# Changing a Minibinder for Pimeloyl-ACP Methyl Ester Carboxylesterase

The target is pimeloyl-ACP methyl ester carboxylesterase from Actinomycetes.

Target sequence: MTSGPYPRHRDLALPGGTLRVHEAGPRDAEPVVLLHGAMLDEAALIWHHLAPLLAGHLRVIAPDLPRHGASRPWAGTLDQAAMEAVVDGLLDGLGLERVPLVGLSMGGGIATGYALARPERVRGLVAVNPGGLDAVRPLQFTTWLLLRSDRLLRAASRWIAAPSYLRRAIAGQLARGEHTPGFDRLIALAEAEARARARGGESALDDWQTTAYGPRRMRTYFTPRLHRLAVPSLWIHGGLDTAVPHGAVRTAARLAPGGEFAEVPDAGHLAPLDRPEHLYELITGFLDRLPGPRPLPGRRTGTDPDAPGTAP

Starting minibinder sequence: SLFIFAAKFLAVAIYFQMQFGSDDDSETKKKKIDKYFEDSDDDDDDDDLLRSLFLKQVDFDKFLKDE

Computed backbone of the complex, before any changes:
């Protein structure tokens, strides 16, 4: 029922399934949308510390992405385009025209692609250790080849869901490994997610991950398009993150017009769990520097155009 | 069986996708591979072959590059 840092939730009926949307903070405050990572993540896991900090003066909106947490079952292939459509449906379902997006890893890639495709819906982009910044991954061809078999992926999911595997994988993504405060809670959440995937017949990997691989290059790769990013952006790298290289994140910030870069030296891949206060300061500082949303003019009859000076 | 071995290989490959950076050099990748298998004791017979194959994969990737 109650799931960690969120005092309230609602369910949105979208094409493909029902989206659980967690909320915290004042309902009339500036919204911020938080998008979690892949595999065994969920809104209650990665944002456990950061969401309450932001909720002090922001309306925090954190969906469980399809086939995560309470957002299951979900029909169809959940590739990058499908996940972007979920963000679009989220904003429409909540009546939000333009919002800041904060995304970690997979969520960072989803947010980046959405901001490229629908800049009019995004007030600002914060990408934390984002996916989609590598043209080629290690073990590219072999990984692509093996991921072509659903049967093989489902069999591998049994090993991926094993407690020893989960502990090692999560510890490797944290600056302090198993000594991270609250580590056993993180593992309990990940184990619960693994059980939910097993009950639902879902693989341990997201379709977003598996569809991102081509045989020689990644199919999900934003870097060549970032010069076209039309919204303010902040690119954050956890200094201990080995999965997303420092150079890839710094390059994204340089290519995006007006892009900002920040490194958090004592944070791994799961940076919101390692340094939540530092991320809070970076994110709120970035949001404070954004131009405020321009209020829509009061409604007048049909086609009455705004005066020439209505655009600031 | 070969199918079960391939499933184990894929699970380990996914672990390394979470641990390798695209800019890690070959020696760093090999150290991470060795550390993974030093910490594992689930299935010793498969582990020796899995380690060997991943180490060879690093050499193959290096061979395909200019290095």
């Amino acid at each position: 029922m109650t799931s960690g840092p969120y005092p309230r939730h609602r369910d949105l009926a979208l094409p493909g399934g029902t989206l659980r949307v967690h909320e915290a903070g004042p309902r009339d405050a500036e919204p911020v949308v938080l998008l979690h990572g892949a595999m065994l993540d969920e809104a209650a896991l990665i944002w456990h510390h950061l969401a309450p900090l932001l909720a002090g003066h922001l309306r925090v909106i954190a969906p469980d992405l399809p086939r995560h947490g309470a957002s299951r079952p979900w029909a169809g292939t959940l590739d990058q385009a499908a996940m972007e459509a979920v963000v679009d449906g989220l904003l429409d379902g909540l009546g939000l025209e333009r919002v800041p997006l904060v995304g970690l890893s997979m969520g960072g890639g989803i947010a980046t692609g959405y901001a490229l495709a629908r800049p009019e819906r995004v007030r600002g982009l914060v990408a934390v250790n984002p996916g989609g910044l590598d043209a080629v991954r290690p073990l590219q061809f072999t990984t692509w080849l093996l991921l072509r078999s659903d049967r093989l992926l489902r069999a591998a999911s049994r090993w991926i869901a094993a407690p020893s595997y989960l502990r090692r994988a999560i510890a490797g993504q944290l600056a302090r490994g198993e000594h991270t405060p609250g580590f056993d809670r993180l593992i309990a959440l990940a184990e619960a997610e693994a059980r939910a995937r097993a009950r639902g017949g879902e693989s341990a990997l997201d379709d977003w991950q598996t569809t991102a691989y081509g045989p020689r290059r990644m199919r999900t790769y934003f870097t060549p398009r970032l010069h076209r990013l039309a919204v303010p952006s902040l690119w954050i790298h956890g200094g201990l993150d080995t999965a997303v290289p420092h150079g890839a994140v710094r390059t994204a910030a340089r290519l995006a017009p007006g892009g900002e870069f920040a490194e958090v030296p004592d944070a791994g891949h799961l940076a919101p769990l390692d340094r939540p206060e530092h991320l809070y300061e970076l994110i709120t500082g970035f949001l404070d520097r954004l131009p405020g949303p321009r209020p829509l003019p009061g409604r007048r009859t049909g086609t009455d155009p705004d005066a020439p000076g209505t655009a600031p | 069986s070969l199918f079960i071995f391939a499933a184990k290989f894929l699970a380990v490959a996914i672990y390394f996708q979470m641990q390798f950076g695209s800019d890690d050099d070959s020696e760093t990748k090999k150290k991470k591979i060795d550390k993974y298998f030093e910490d594992s004791d689930d299935d010793d017979d498969d582990d020796d072959l899995l380690r060997s194959l991943f180490l060879k994969q690093v050499d193959f990737d290096k061979f395909l590059k200019d290095e």

All structures and binding outcomes here are computed predictions, with no experiments behind them.

## Step 1: Y36->E

If Y36->E were made in the binder's second helix, would binding to the target suffer?

Result: Yes, binding is predicted to suffer. The starting design remains the incumbent, the best design so far.

The binder's Y36 rests against target R168 and shares a backbone hydrogen bond with it. Glutamate replaces these contacts with a salt bridge. Opposite charges look attractive, but exposed salt bridges compete with water, and this one apparently cannot make up for the aromatic ring, even with new contacts forming elsewhere.

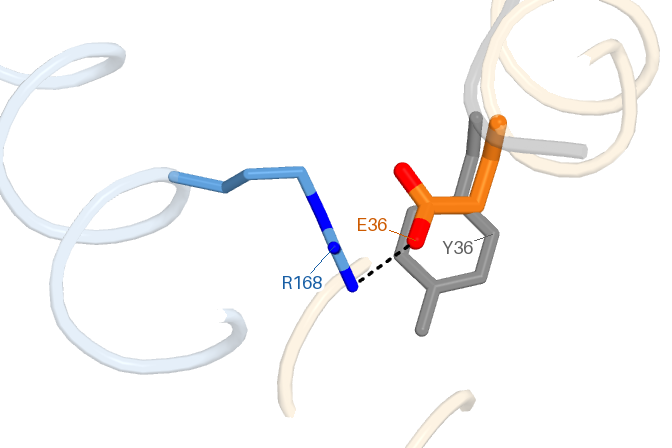
Y36->E beside target R168, with the old side chain in gray, the new one in orange and the target in blue. In every panel, a dashed line is a polar contact in that particular model; the text counts only contacts that most of the models share.

## Step 2: M18->P

Would M18->P, in the first helix, likely compromise the binder's hold on the target?

Result: Yes, the predicted hold is far weaker, and the change is dropped.

Binder M18 nestles against target M39, Y165 and A169, whereas proline only grazes target A243. Nearby, binder Q17 loses a hydrogen bond to target R137, and binder S22 and D23 let go of target D134 and P245. Proline probably both empties a greasy site and distorts the end of the helix.

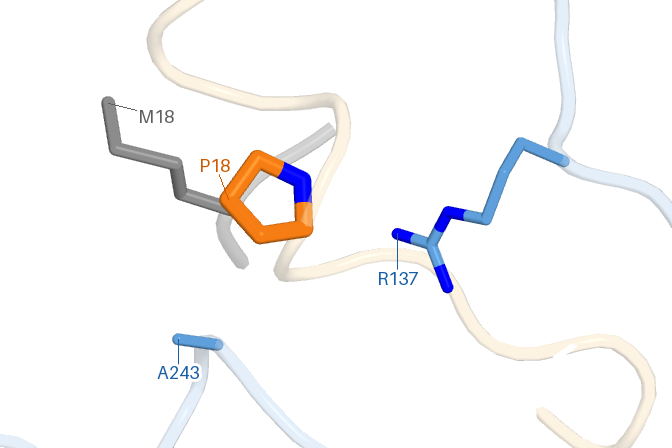
M18->P near target R137 and A243, with the old binder laid onto the new pose.

## Step 3: A6->L

What happens to binding when the binder carries A6->L in its first helix?

Result: Binding probably stays level, so the incumbent keeps alanine.

Either side chain touches target L152, and the larger leucine finds no additional partner. Farther along, binder Q17 trades a hydrogen bond to target R137 for one to T143.

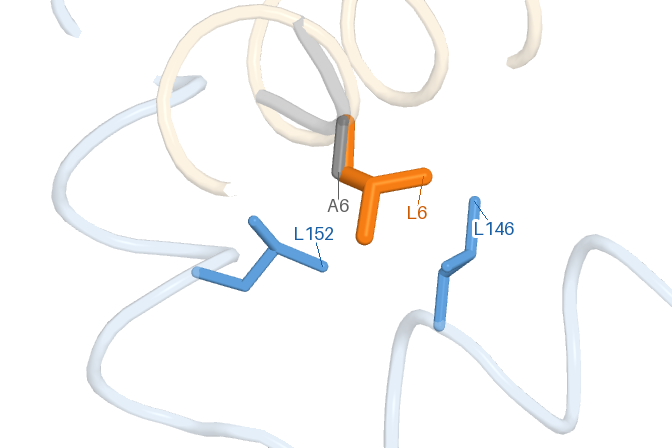
A6->L with target L146 and L152.

## Step 4: F9->Y

Would F9->Y, in the first helix, make the binder better?

Result: Probably not; it looks unchanged, and F9 stays.

Both rings lie against target T142 and L146. Tyrosine's hydroxyl picks up no hydrogen bond to the target, which suggests that the shared ring does the work.

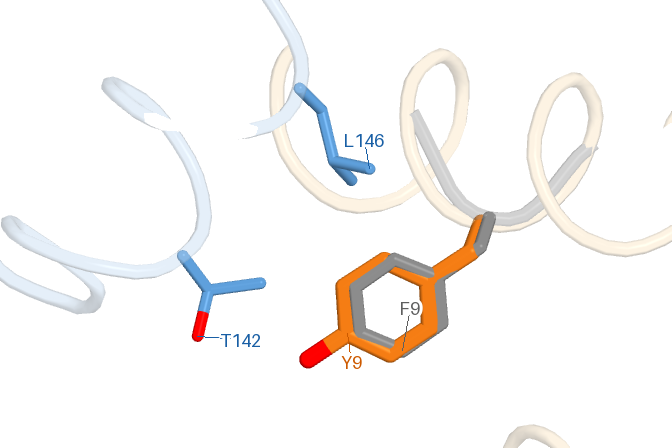
F9->Y with target T142 and L146.

## Step 5: F54->M

What does F54->M, in the binder's third helix, do to binding?

Result: Nothing notable; predicted binding holds steady, and the incumbent stands.

Phenylalanine leans on target L139, which methionine hardly reaches. Binder Q17 also loses a hydrogen bond to target R137. Meanwhile, binder A7, Q57 and F60 settle against target A156, T142 and F141, respectively, so gains and losses may cancel.

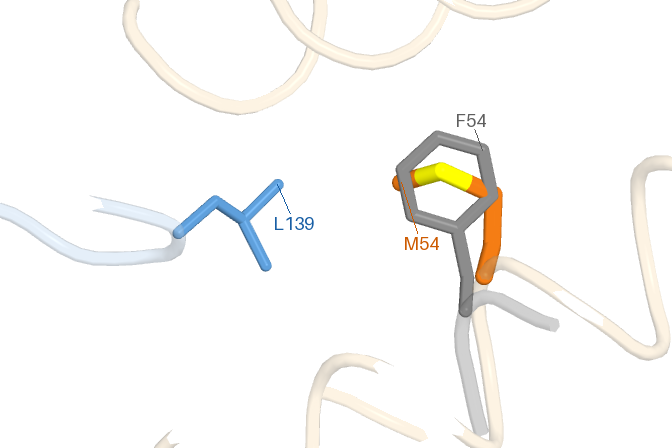
F54->M beside target L139.

## Step 6: F20->M

If F20->M were made in the loop after the binder's first helix, would binding suffer?

Result: No, predicted binding improves greatly. This design becomes the incumbent.

The position's own contacts do not explain the jump: both residues touch target P138 and share a backbone hydrogen bond with target R137. The gains lie along the first helix, where binder A11 now meets target W159, F16 meets target L139, and Q19 meets target G172. A flexible methionine may let that helix seat better than a rigid ring does.

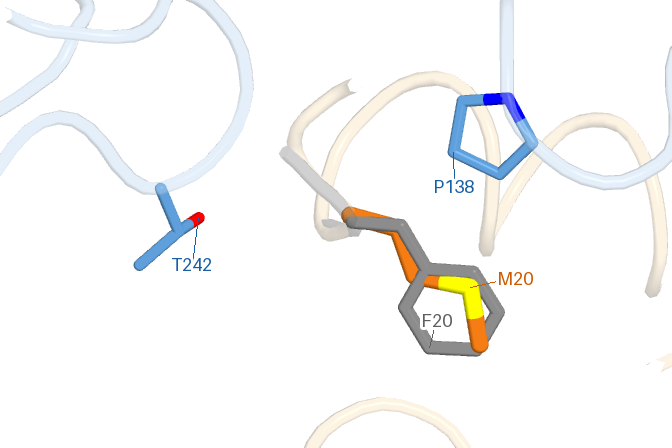
F20->M with target P138 and T242.

## Step 7: D61->P

Would D61->P, in the third helix, likely loosen the binder's grip?

Result: Yes, the grip is expected to loosen, so D61 is retained.

The aspartate hydrogen-bonds to the backbone of target L139, while proline makes no lasting target contact. Binder S22 also stops resting against target D134. The missing bond and proline's tendency to disrupt helices could both contribute.

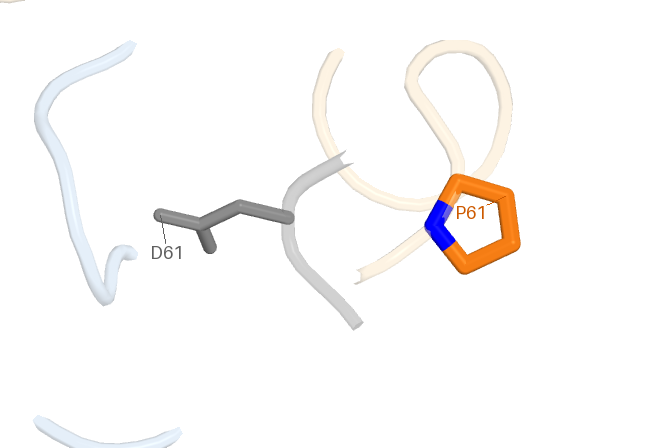
D61->P with the old binder laid onto the new pose and no target residue close enough to draw.

## Step 8: Y15->F

How does binding respond when the binder's first helix carries Y15->F?

Result: It probably stays level, and the change is set aside.

Phenylalanine preserves tyrosine's contacts with target Y165, R168 and A169, including the backbone hydrogen bond with Y165. As at binder position 9, the hydroxyl appears optional.

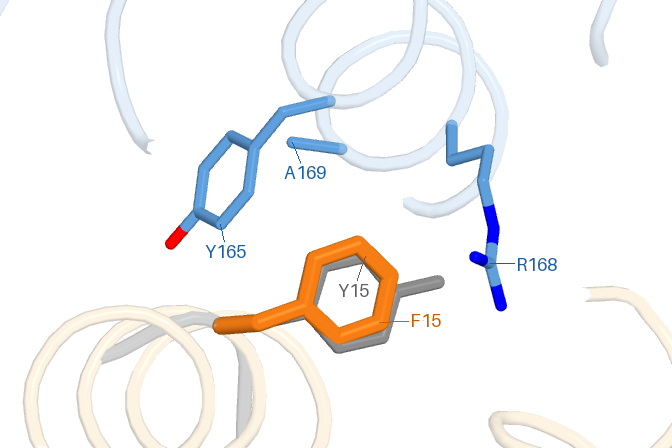
Y15->F with target Y165, R168 and A169.

## Step 9: Y36->K

Would Y36->K, in the second helix, improve the binder?

Result: Probably not; it looks far worse. The incumbent keeps Y36.

Lysine gives up tyrosine's packing and backbone hydrogen bond with target R168, and puts a positive charge beside that positive arginine. Binder S22 also loses its packing against target D134. Together with step 1, this suggests that removing the ring is costly with either charge, and that repulsion adds to the cost.

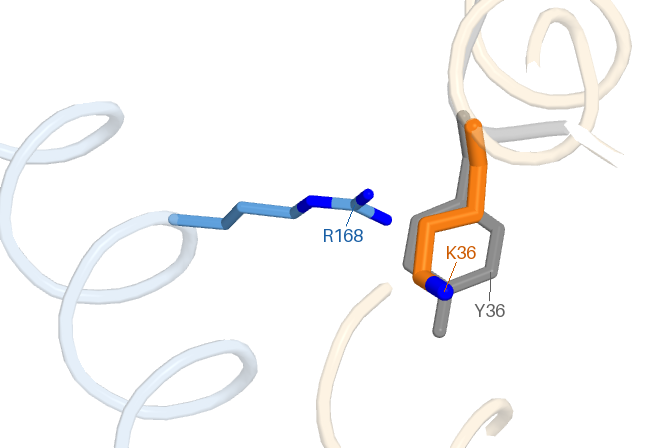
Y36->K beside target R168.

## Step 10: A6->S

What does A6->S, in the binder's first helix, do to binding?

Result: Nothing notable in the prediction, so alanine stays.

Serine touches target L152 just as alanine does. This spot seems to tolerate a small polar group as readily as the greasy leucine of step 3.

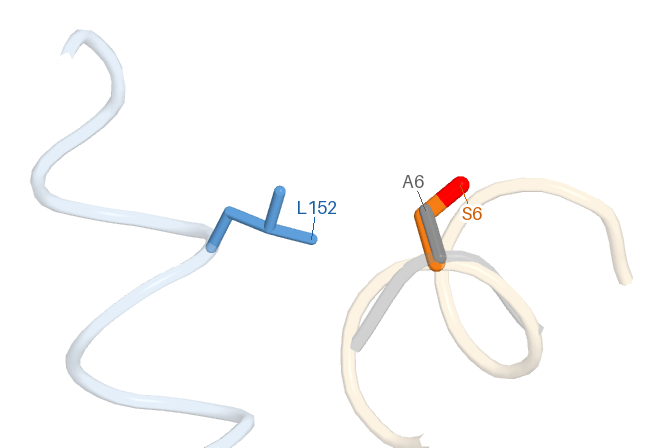
A6->S beside target L152.

## Step 11: A13->L

If A13->L were made in the binder's first helix, would binding suffer?

Result: No, binding is predicted to improve. The new incumbent carries F20->M + A13->L.

Alanine only brushes target L139 and T143. Leucine reaches both, along with T142, and probably fills space that alanine leaves empty. Threonines have methyl groups, so they can suit a greasy neighbor. Binder Q17 also gains packing and a hydrogen bond with target T143, although binder F16 loses contact with target L139.

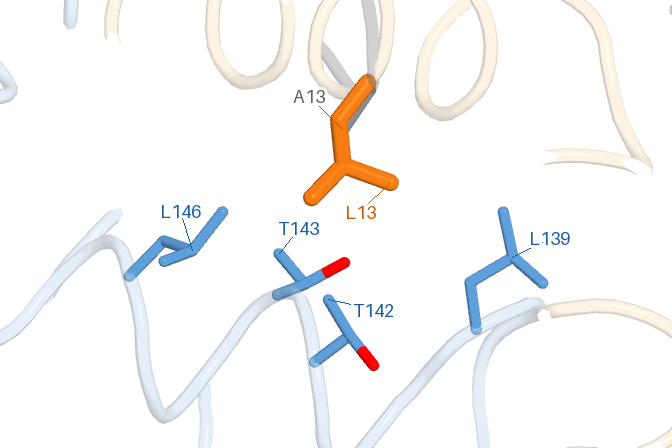
A13->L with target L139, T142, T143 and L146.

## Step 12: G21->S

Would G21->S, in the loop after the first helix, likely compromise the binder's hold?

Result: Unlikely; the hold probably stays the same. Glycine is kept.

Serine preserves the backbone-to-backbone hydrogen bond with target T242 and adds contact with target A243. Hydrogen bonds from binder M18 and Q19 to target T242 rearrange, while binder Q17 loses one to target R137. The exchange appears roughly even.

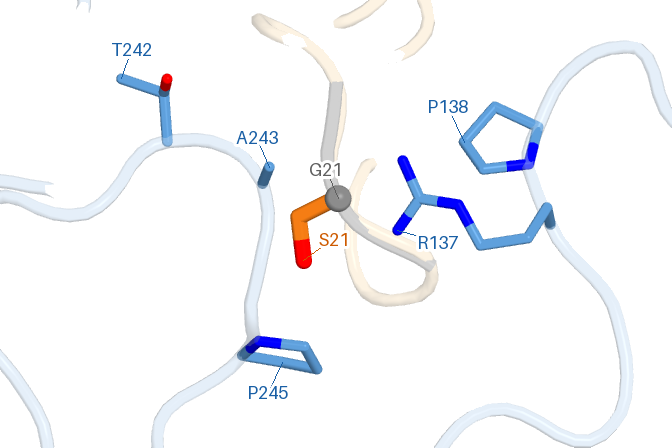
G21->S with target R137, P138, T242, A243 and P245.

## Step 13: I4->R

What happens to binding when the binder carries I4->R near the start of its first helix?

Result: Binding probably stays level, and the incumbent is unchanged.

Isoleucine lies against target W159, while arginine only skims it, and binder A7 loses its contact with that ring too. Binder K8 and A11 still touch it, which may explain the tolerance.

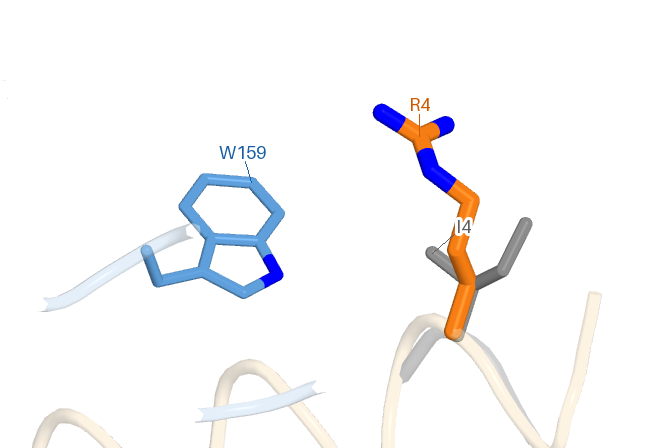
I4->R beside target W159.

## Step 14: L13->W

Would L13->W, in the first helix, make the binder better?

Result: Probably not; it looks worse, so leucine stays.

Tryptophan keeps leucine's contacts with target L139, T142 and T143, reaches L146 and hydrogen-bonds to T143. Binder I14 also gains contact with target M39. However, binder Q17, a helical turn away, loses a hydrogen bond to target R137 and its packing against T143 and Y213. The bulky ring probably crowds this neighbor. Losing the R137 bond is unlikely to be the whole reason, since steps 3, 5 and 12 tolerate that loss.

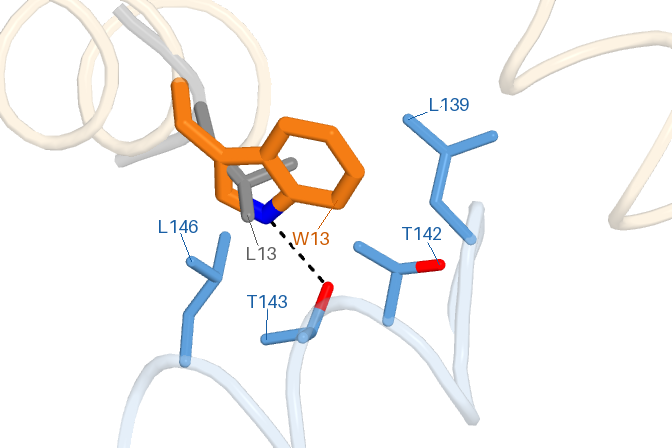
L13->W with target L139, T142, T143 and L146.

## Step 15: A6->L

What does A6->L do to binding now that the binder carries M20 and L13?

Result: Nothing notable; modelled binding holds steady, and the change is not kept.

As in step 3, leucine simply takes over alanine's contact with target L152. The intervening changes seem to create no use for extra bulk here.

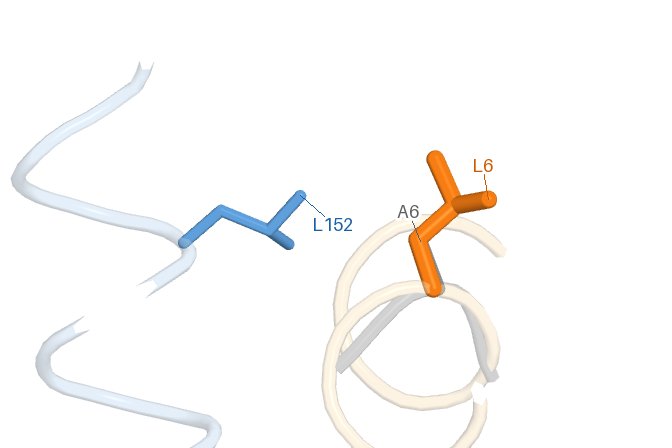
A6->L beside target L152.

## The final design: F20->M + A13->L

The best design overall is the incumbent from step 11. It is predicted to bind far better than the starting design, and its interface is modelled with confidence.

Final sequence: SLFIFAAKFLAVLIYFQMQMGSDDDSETKKKKIDKYFEDSDDDDDDDDLLRSLFLKQVDFDKFLKDE

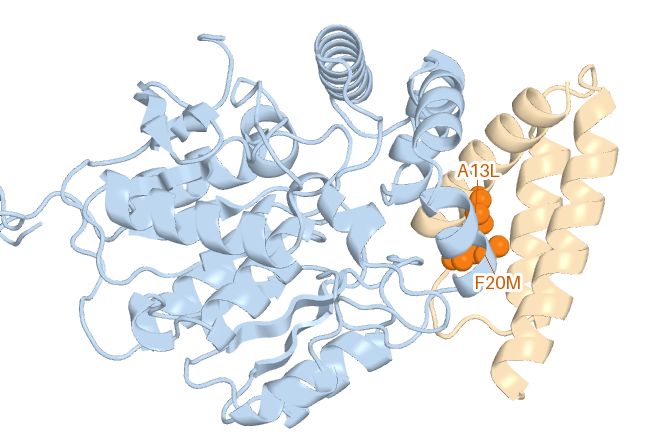
The whole final complex, with the target in pale blue, the binder in pale orange and the changed side chains, L13 and M20, as orange spheres.

## What this target wants from a binder

The predictions favor a largely hydrophobic face on the binder's first helix. Position 13 does best with a medium-sized leucine against target L139, T142 and T143, and position 18 with methionine against target M39, Y165 and A169. Binder positions 9 and 15 accept either phenylalanine or tyrosine, while 4 and 6 tolerate the changes tried. Binder F3, L10 and I14 add greasy contacts and Q17 adds hydrogen bonds, though none is tested directly.

Beyond that helix, the predictions strongly favor methionine over phenylalanine at binder position 20, beside target P138. They also favor tyrosine at 36 against target R168, and aspartate at 61 to accept a hydrogen bond from the backbone of target L139.

They disfavor proline at binder positions 18 and 61, a side chain as large as tryptophan at 13, and a charge at 36, especially a positive one.